Shaping a Minibinder Against Thioredoxin

The surface considered here lies around the active site of a fungal thioredoxin, a small redox protein. It comprises the segment bearing the catalytic cysteines, two neighboring loops, the end of a strand and the first turns of two helices.

Target sequence: MSNVVTLKDKAEFDELLKSGRPVAVQAHAEWCGPCKAISPIFEKHSSNTSYSDIVFARFDTDEVADLSQELGIRSIPAFFAFKDGNKVDGVTGANPPALEALLKGLKAPNAEA

Starting sequence of the 72-residue binder: EEYIDLSKEELKELAKKIKKEAKKKEDFNFNFNSFRDHHQLEIRFKGKNYIFRSKDEKEKDYFIELFIELFQ

Folding the sequences together gives this model.
Amino acid sequence: MSNVVTLKDKAEFDELLKSGRPVAVQAHAEWCGPCKAISPIFEKHSSNTSYSDIVFARFDTDEVADLSQELGIRSIPAFFAFKDGNKVDGVTGANPPALEALLKGLKAPNAEA
Amino acid sequence: EEYIDLSKEELKELAKKIKKEAKKKEDFNFNFNSFRDHHQLEIRFKGKNYIFRSKDEKEKDYFIELFIELFQ
């Protein structure tokens, strides 16, 4: 079971950031084998009750190129953590322990400011 | 960043060594990145960093599956 929202454009991404909830975003593309390997892991995290306060989302870097450029993506998969509309963490590549660390850091109350 | 460049054959041998010698998930780490013109796999094992680069999609798929299974 997955709770990952697919973003179709930058406007949907901007609206997610306004929700007031922490956001974890996966950037991917159909040509990306490592994306296919890590996506099930990301989806499993989205259903983990420990992360129920986190909005999980993904977008295709070819379909939403303006967001990809804004985030400075040079390789995929890439994962970004947002709090209060600000990027607070990022992971480049398919690296399951790093993704888990990003999510654990995102769920902490008031990220160490 | 001192990366040891691996051939395909050296990567296969490293994978066998990791399967035999790693006792916990923390004993090794890997990271797969896809760029538009190539793929790269980085591995950390026993204090050393390794890198393998390939433009071959079949090699990429094989090693992705291999290392994901080793991690699990």

On the target, the site takes in Trp31 through Pro34, the helical residues Ala37, Ile38 and Ile41, the loop from Arg74 to Pro77, the stretch from Thr92 to Pro97, and Glu100. Nothing here was measured; all structures and effects on binding are computed predictions. Each variant is built on the best design so far, called the reference, and compared with it. Substitutions are always in the binder. The first reference is the starting design, which cannot be placed on the target with confidence.

1. The first substitution is Ile68 to Phe, in the binder's second helix, where the isoleucine has no reliable contacts to describe. Against the reference, Phe68 likely wins on binding, and it is carried forward. The binder now has a defined position, with the ring against target Ala37, Ile38, Ile41, Ala94 and Pro96. Covering this nonpolar patch is plausibly one way to settle the helix.

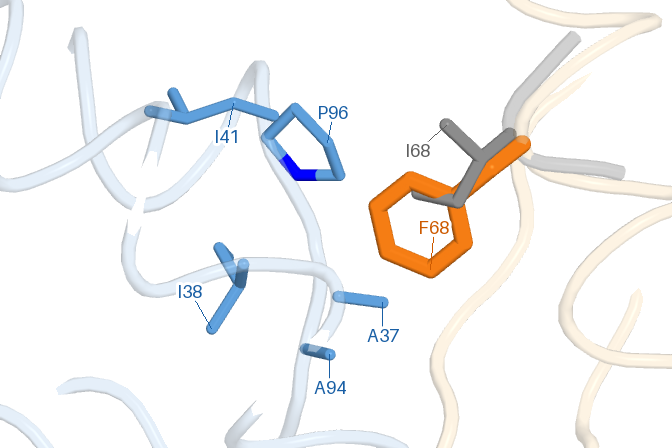
Ile68 to Phe, with the old side chain in gray, the new one in orange, and target Ala37, Ile38, Ile41, Ala94 and Pro96 in blue. In every panel, a dashed line is a polar contact in that particular model; the discussion ignores those that don't recur across predictions.

2. Phe30 to Gln and Asn31 to Lys alter the first strand. Phe30 grazes target Ala94, Asn95 and Pro96, while Asn31 hydrogen-bonds to the backbone of target Thr92 and Ala94 and rests on Gly93 and Asn95. The predicted verdict is greatly reduced binding. The variant has no dependable placement, perhaps because lysine cannot reproduce the short amide's hydrogen bonds, though losing the ring may also matter.

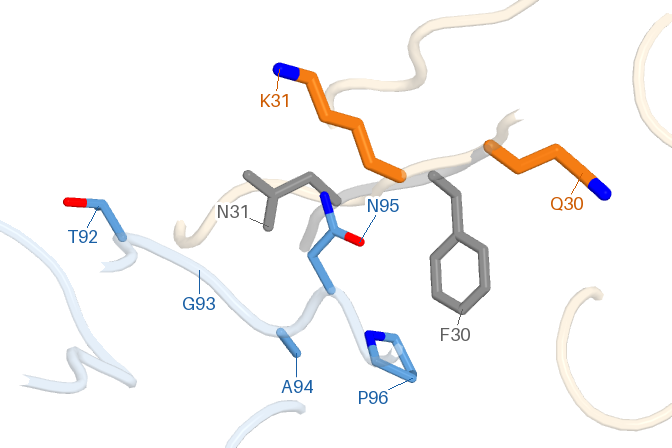
Asn31 to Lys and Phe30 to Gln, overlaid on the reference pose beside target Thr92 through Pro96.

3. This variant combines Phe30 to Tyr, Asn31 to Asp and Arg36 to Pro. The first two positions face the target around Ala94; Arg36, in a loop, lies against target Trp31 and forms a salt bridge with target Asp62. The computed call is that binding is sharply down. No clear docking remains. Aspartate lacks asparagine's side-chain hydrogen-bond donor and proline restricts the backbone, but any of the three substitutions could be responsible.

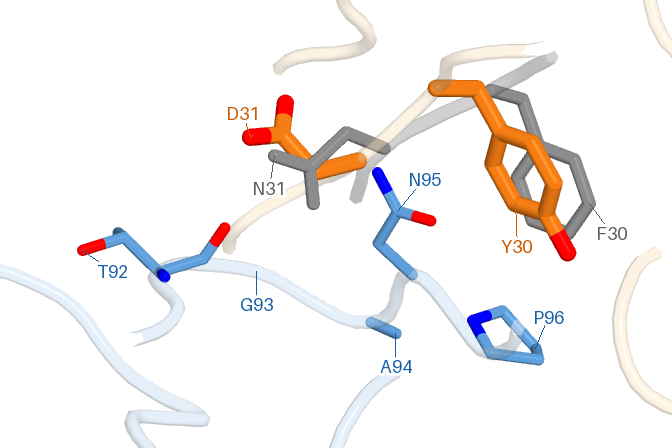
Asn31 to Asp and Phe30 to Tyr, with target Thr92 through Pro96.

4. Phe30 to Glu and Phe35 to Arg replace two rings on the first strand, one brushing target Ala94 through Pro96 and the other lying on target Arg74 and Ser75. The variant's predicted binding falls far short of the reference's. Its position becomes uncertain. Both new charges may be costly to bury, and Arg35 may be repelled by target Arg74.

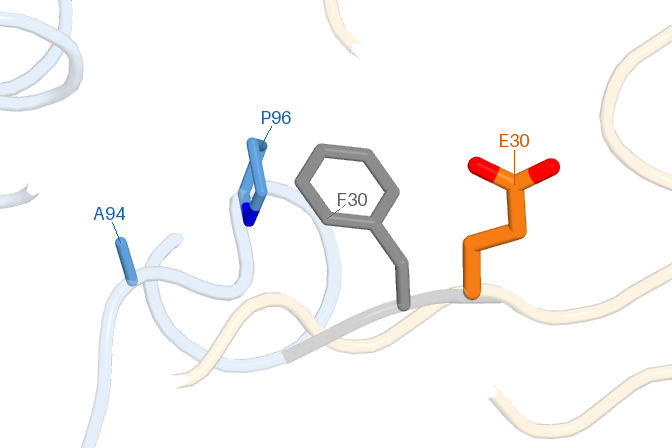
Phe30 to Glu, overlaid on the reference pose near target Ala94 and Pro96.

5. Phe68 to Asn puts a small amide in place of the ring covering the target patch around Ile38. With this substitution, predicted affinity stays about where it was, and the reference keeps Phe68. Asn68 makes no lasting contact, but binder Phe67 now meets target Ala37 and Ile38, and binder Lys25 reaches target Pro97. Binder Asn33 and Ile64 lose their packing on target Thr92 and Pro34, respectively. The neighboring ring appears to compensate by covering part of the patch.

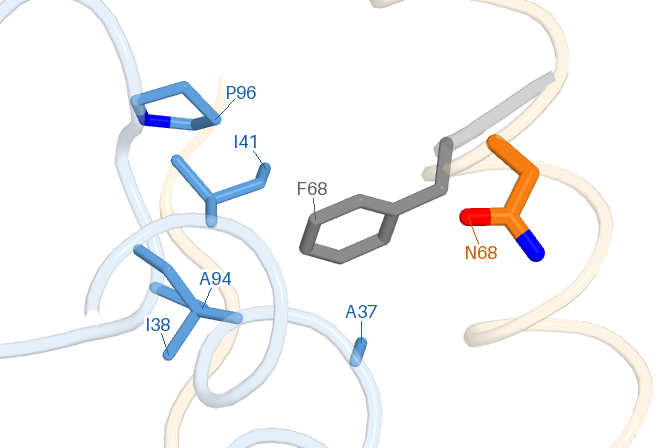
Phe68 to Asn, with target Ala37, Ile38, Ile41, Ala94 and Pro96.

6. Phe30 to Tyr, Asn31 to Tyr, Arg36 to Met and Phe68 to His come together. The old residues contact the target's Thr92 to Pro96 stretch, Trp31, Asp62 and the Ile38 patch. Against the reference, the variant likely loses heavily on binding. No reliable complex emerges. A bulky tyrosine probably cannot stand in for Asn31, although the four effects cannot be separated.

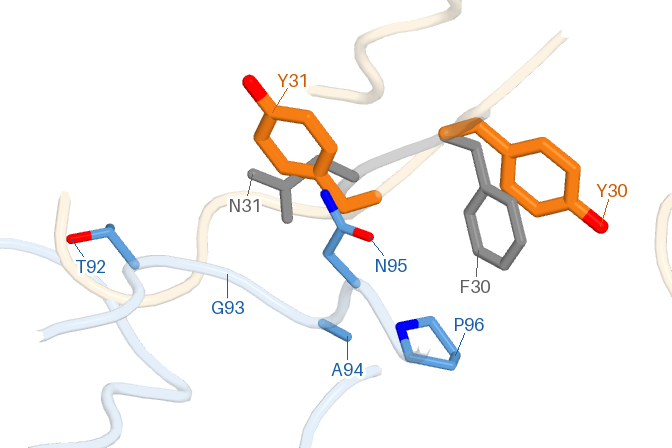
Asn31 to Tyr and Phe30 to Tyr, overlaid on the reference pose beside target Thr92 through Pro96.

7. The first strand receives Phe32 to Met, Asn33 to Phe and Phe35 to Ile. Phe32 touches target Pro34 and pairs its backbone with target Ala94. Asn33 hydrogen-bonds to target Ser75 and the Gly93 backbone, and Phe35 lies on target Arg74 and Ser75. The modelled verdict is much weaker binding. The binder cannot be confidently placed, possibly because these changes in shape disturb the strand's close fit.

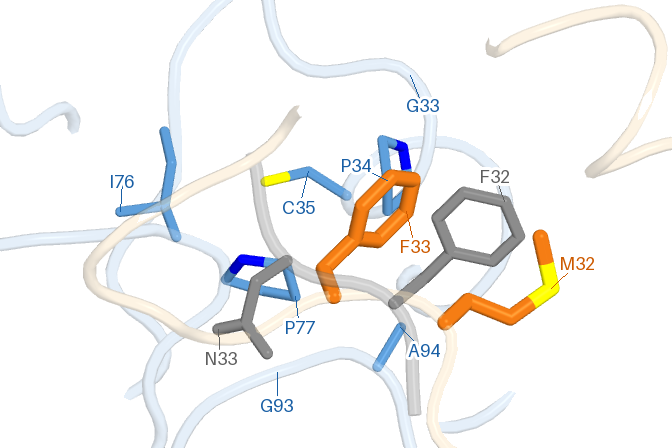
Phe32 to Met and Asn33 to Phe, overlaid on the reference pose among target residues including Pro34, Ile76, Gly93 and Ala94.

8. Phe35 to Met changes only the ring that rests on target Arg74 and Ser75. The call here is that predicted binding is down. The placement is again uncertain, which suggests that a flat, rigid side chain supports this reference better than a flexible one.

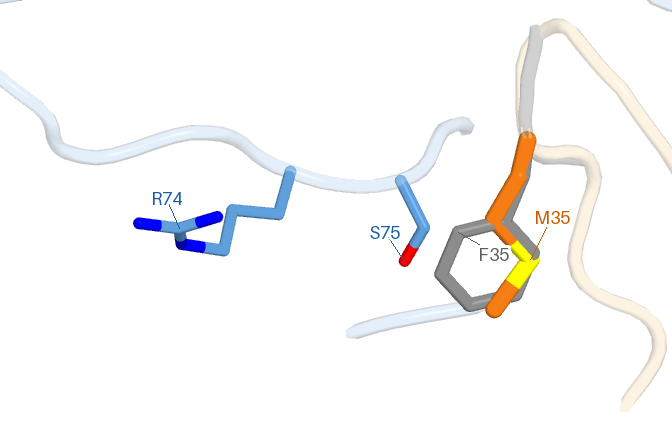
Phe35 to Met, with target Arg74 and Ser75.

9. The substitutions are Asn33 to Leu, Ser34 to Ala and His39 to Phe. Asn33 hydrogen-bonds to target Ser75 and Gly93; Ser34 touches target Cys32 and pairs its backbone with target Ile76; His39, on the second strand, has no steady contact. The variant's predicted binding far outperforms the reference's, and all three substitutions are kept. Leu33 gives up the hydrogen bonds but still lies against target Ser75 and Thr92. Ala34 retains the serine's contacts and adds packing against target Pro34 and Ile76, while Phe39 makes no lasting contact. Nonpolar side chains probably suit this enclosed stretch because they shed water more easily, but no single substitution can be credited.

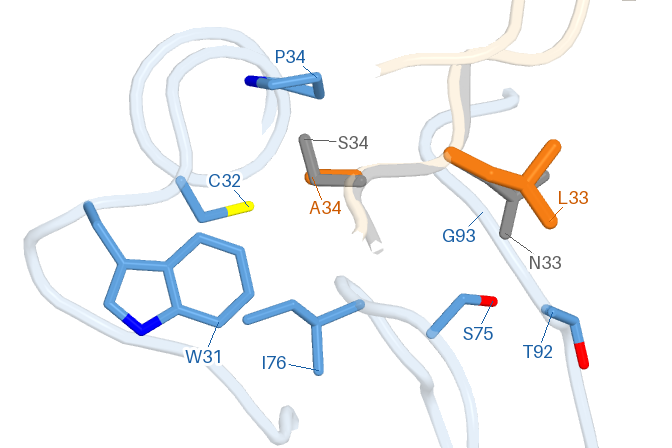
Ser34 to Ala and Asn33 to Leu, with target Trp31, Cys32, Pro34, Ser75, Ile76, Thr92 and Gly93.

10. Gln40 to Glu accompanies Phe71 to Tyr. Gln40, on the second strand, does not engage the target, whereas Phe71, on the second helix, lies against target Pro96 and Pro97. Against the reference, the pair likely wins on binding and is carried forward. Tyr71 covers the same prolines, which are common partners for aromatic rings, and Glu40 stays out of contact. The contacts do not explain the gain.

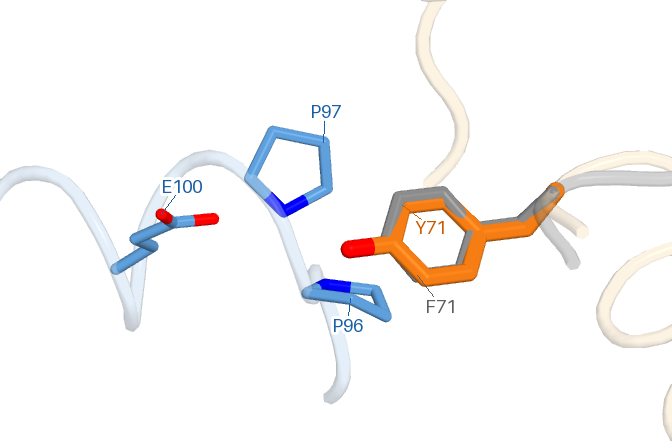
Phe71 to Tyr, with target Pro96, Pro97 and Glu100.

11. Lys8 to Phe and Lys16 to Asn change the first helix, and Glu57 to Ser and Lys60 to Ile change the second. Only Lys60 reaches the target, skimming Trp31, Gly33 and Pro34. The predicted verdict is improved binding, so this variant becomes the reference. Ile60 just brushes target Pro34, and binder Phe39 now settles against that proline. Binder Ala34 leaves target Cys32, and Arg36 loses target Trp31 and the Asp62 salt bridge, which therefore seems dispensable. The source of the gain is unclear.

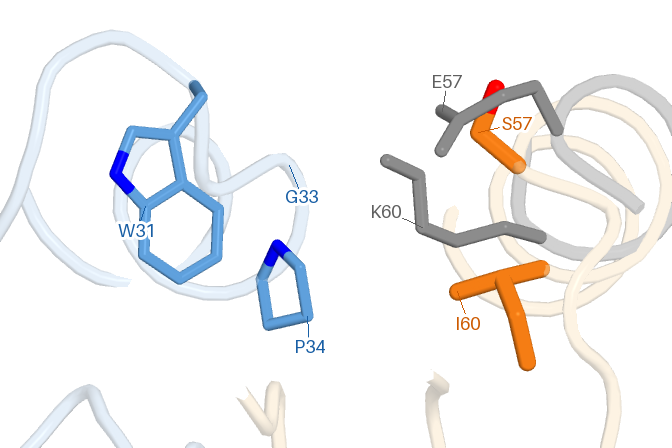
Lys60 to Ile and Glu57 to Ser, with target Trp31, Gly33 and Pro34.

12. Phe30 to Leu, Phe35 to Leu and Phe68 to Tyr replace rings that contact, respectively, target Pro96, Ser75 and the Ile38 patch. The computed call is that binding is steeply down. Both leucines only graze the target, and Tyr68 keeps target Ala37 and Pro96 but loses Ile38 and Ile41. Packing also shifts at binder Leu33, Ala34 and Ile60. The leucines may offer too little surface, and the hydroxyl may suit the nonpolar patch poorly.

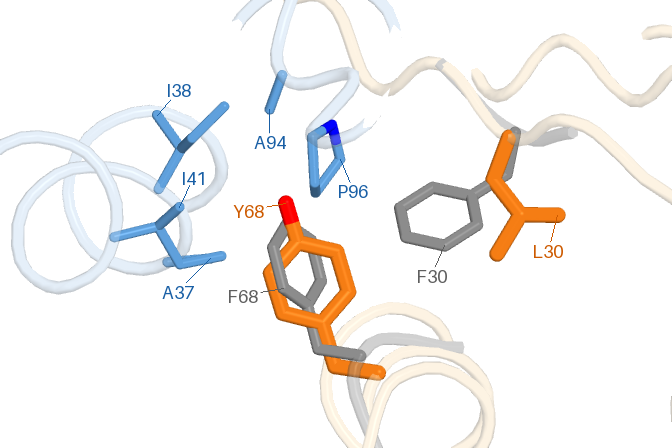
Phe68 to Tyr and Phe30 to Leu, with target Ala37, Ile38, Ile41, Ala94 and Pro96.

13. Phe32 to Ala and Phe39 to Leu shrink two side chains that meet target Pro34. The variant's modelled binding underperforms the reference's. Both new residues still touch the proline, and the backbone hydrogen bond to target Ala94 survives, although binder Ile64 loses target Gly33. The smaller groups presumably cover the proline less fully.

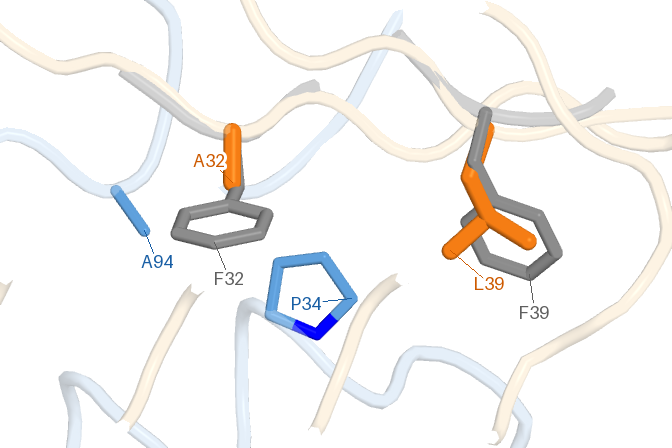
Phe32 to Ala and Phe39 to Leu, with target Pro34 and Ala94.

14. The second helix receives Glu59 to Tyr and Phe68 to Glu. Glu59 has no steady contact, while Phe68 covers target Ala37, Ile38, Ile41 and Pro96. With these substitutions, expected affinity falls. Neither new residue engages the target. Binder Phe32 and Leu33 gain contacts, but Phe30, Phe39 and Ile64 lose some. Since neutral asparagine was tolerated at position 68 in an earlier reference, charge beside the nonpolar patch is a plausible cause, though Tyr59 may contribute.

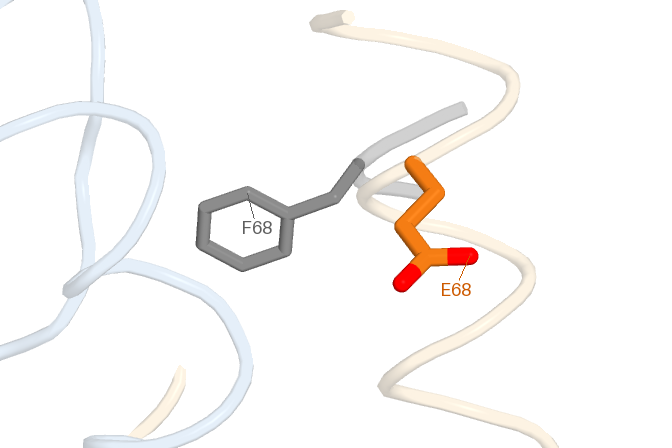
Phe68 to Glu, with the reference binder overlaid on the variant's pose and no target residue near enough to draw.

15. This variant carries Asn29 to Glu, Phe35 to Met, Ile60 to Val and Tyr71 to Gly. Asn29, on the first strand, hydrogen-bonds to target Asn95; Phe35 touches target Ser75; Ile60 grazes target Pro34; and Tyr71 covers target Pro96 and Pro97. Against the reference, the variant likely loses on binding by a wide margin. Glu29 and Met35 keep their partners, but Val60 and Gly71 have none. Uncovering the prolines and placing glycine in a helix are reasonable suspects, although neither is tested alone.

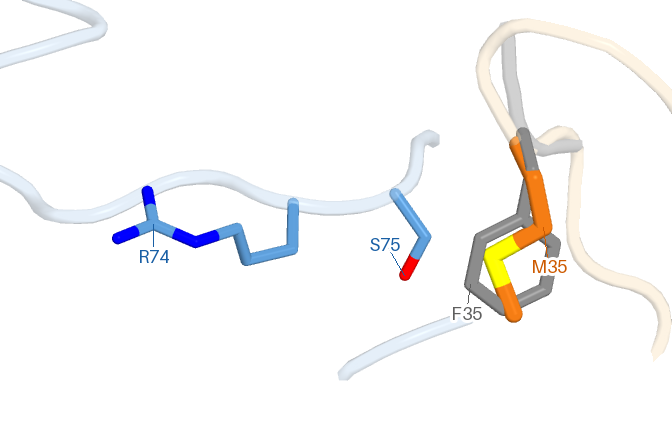
Phe35 to Met, shown beside target Arg74 and Ser75.

16. Asn29 to Phe, Phe30 to Gln, Ile64 to Leu and Tyr71 to Met are combined. Ile64, on the second helix, rests on target Gly33 and Pro34, and the others contact target Asn95 through Pro97. The predicted verdict is greatly reduced binding. Leu64 adds target Ala37, but Phe29 loses the hydrogen bond, Gln30 only skims target Ala94 and Asn95, and Met71 holds only target Pro97. The losses around target Asn95 and Pro96 probably outweigh any added packing.

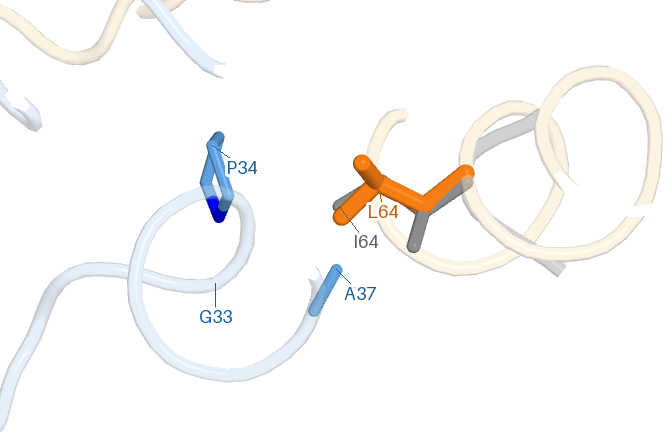
Ile64 to Leu, with target Gly33, Pro34 and Ala37.

17. Phe30 to Leu and Phe39 to Tyr alter rings that lie on target Pro96 and Pro34, respectively. The call for this pair is that computed binding is down. Tyr39 keeps its proline contact, while Leu30 leaves target Pro96 and makes a backbone hydrogen bond to target Asn95. Lost ring packing at position 30 is a likely reason, although an effect of the new hydroxyl cannot be excluded.

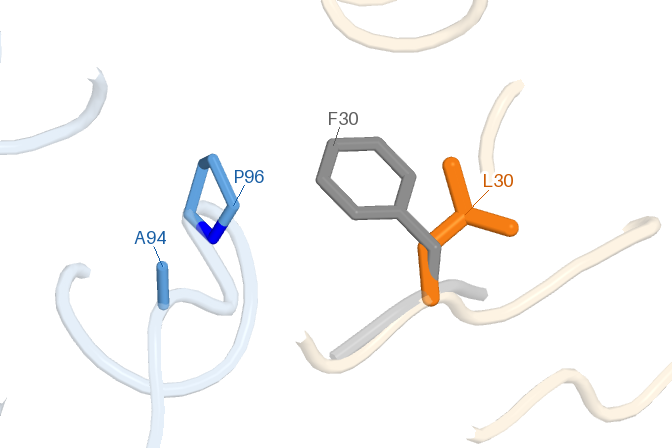
Phe30 to Leu, with target Ala94 and Pro96.

18. Asn29 to Ala, Asn31 to Leu and Asp61 to Thr replace three polar residues. Asn29 hydrogen-bonds to target Asn95 and Asn31 to the backbone of target Thr92 and Ala94, while Asp61, on the second helix, brushes target Gly33. The variant's predicted binding falls far below the reference's. Ala29 and Thr61 make no steady contact, and Leu31 merely rests on target Gly93. Extra packing by binder Leu33 and Ala34 apparently cannot replace the lost hydrogen bonds.

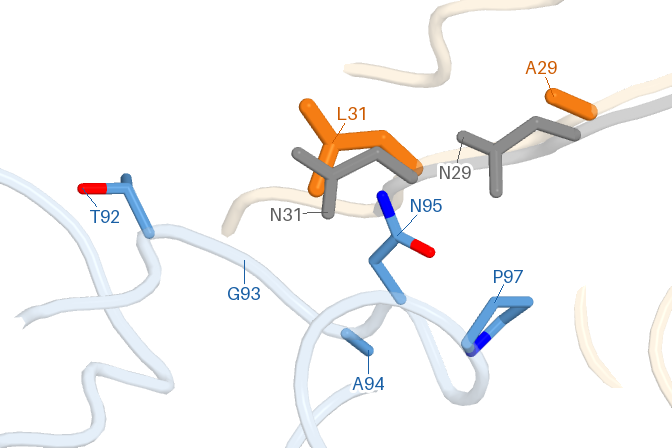
Asn31 to Leu and Asn29 to Ala, with target Thr92 through Asn95 and Pro97.

The best design overall is variant 11, which accumulates the substitutions of variants 1, 9, 10 and 11. Its interface is modelled with confidence, and its predicted binding is far better than that of the starting design.

Final sequence: EEYIDLSFEELKELANKIKKEAKKKEDFNFNFLAFRDHFELEIRFKGKNYIFRSKDSKEIDYFIELFFELYQ

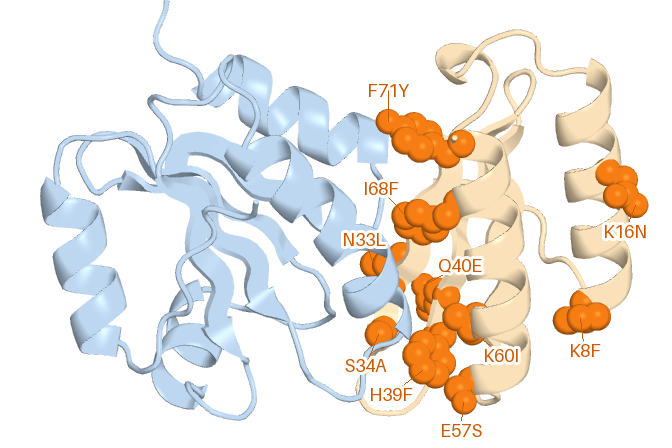
The final complex, with the target in pale blue, the binder in pale orange, and side chains that differ from the start as orange spheres.

The predictions favor a binder whose first strand hydrogen-bonds to the target's exposed backbone. Binder Phe32 and Ala34 pair their main chains with target Ala94 and Ile76. A short amide at binder position 31 reaches the backbone of target Thr92 and Ala94, and a polar side chain at 29 engages target Asn95.

Around these bonds, the favored side chains are mostly nonpolar: leucine at 33, a small alanine at 34, and phenylalanine at 35 beside target Ser75. Aromatic rings cover the target's prolines, with binder Phe32 and Phe39 joining Ile64 on target Pro34, Phe30 on target Pro96, and Tyr71 on target Pro96 and Pro97. Binder Phe68 covers the patch around target Ile38, a role that binder Phe67 seems able to take over in part.

The predictions disfavor replacing binder Asn31, trading the interface rings for smaller or more flexible groups where no neighbor compensates, and placing charge at positions 30, 35 or 68. Most of these preferences are inferred from combined substitutions, so they are firmer as a pattern than at any single position.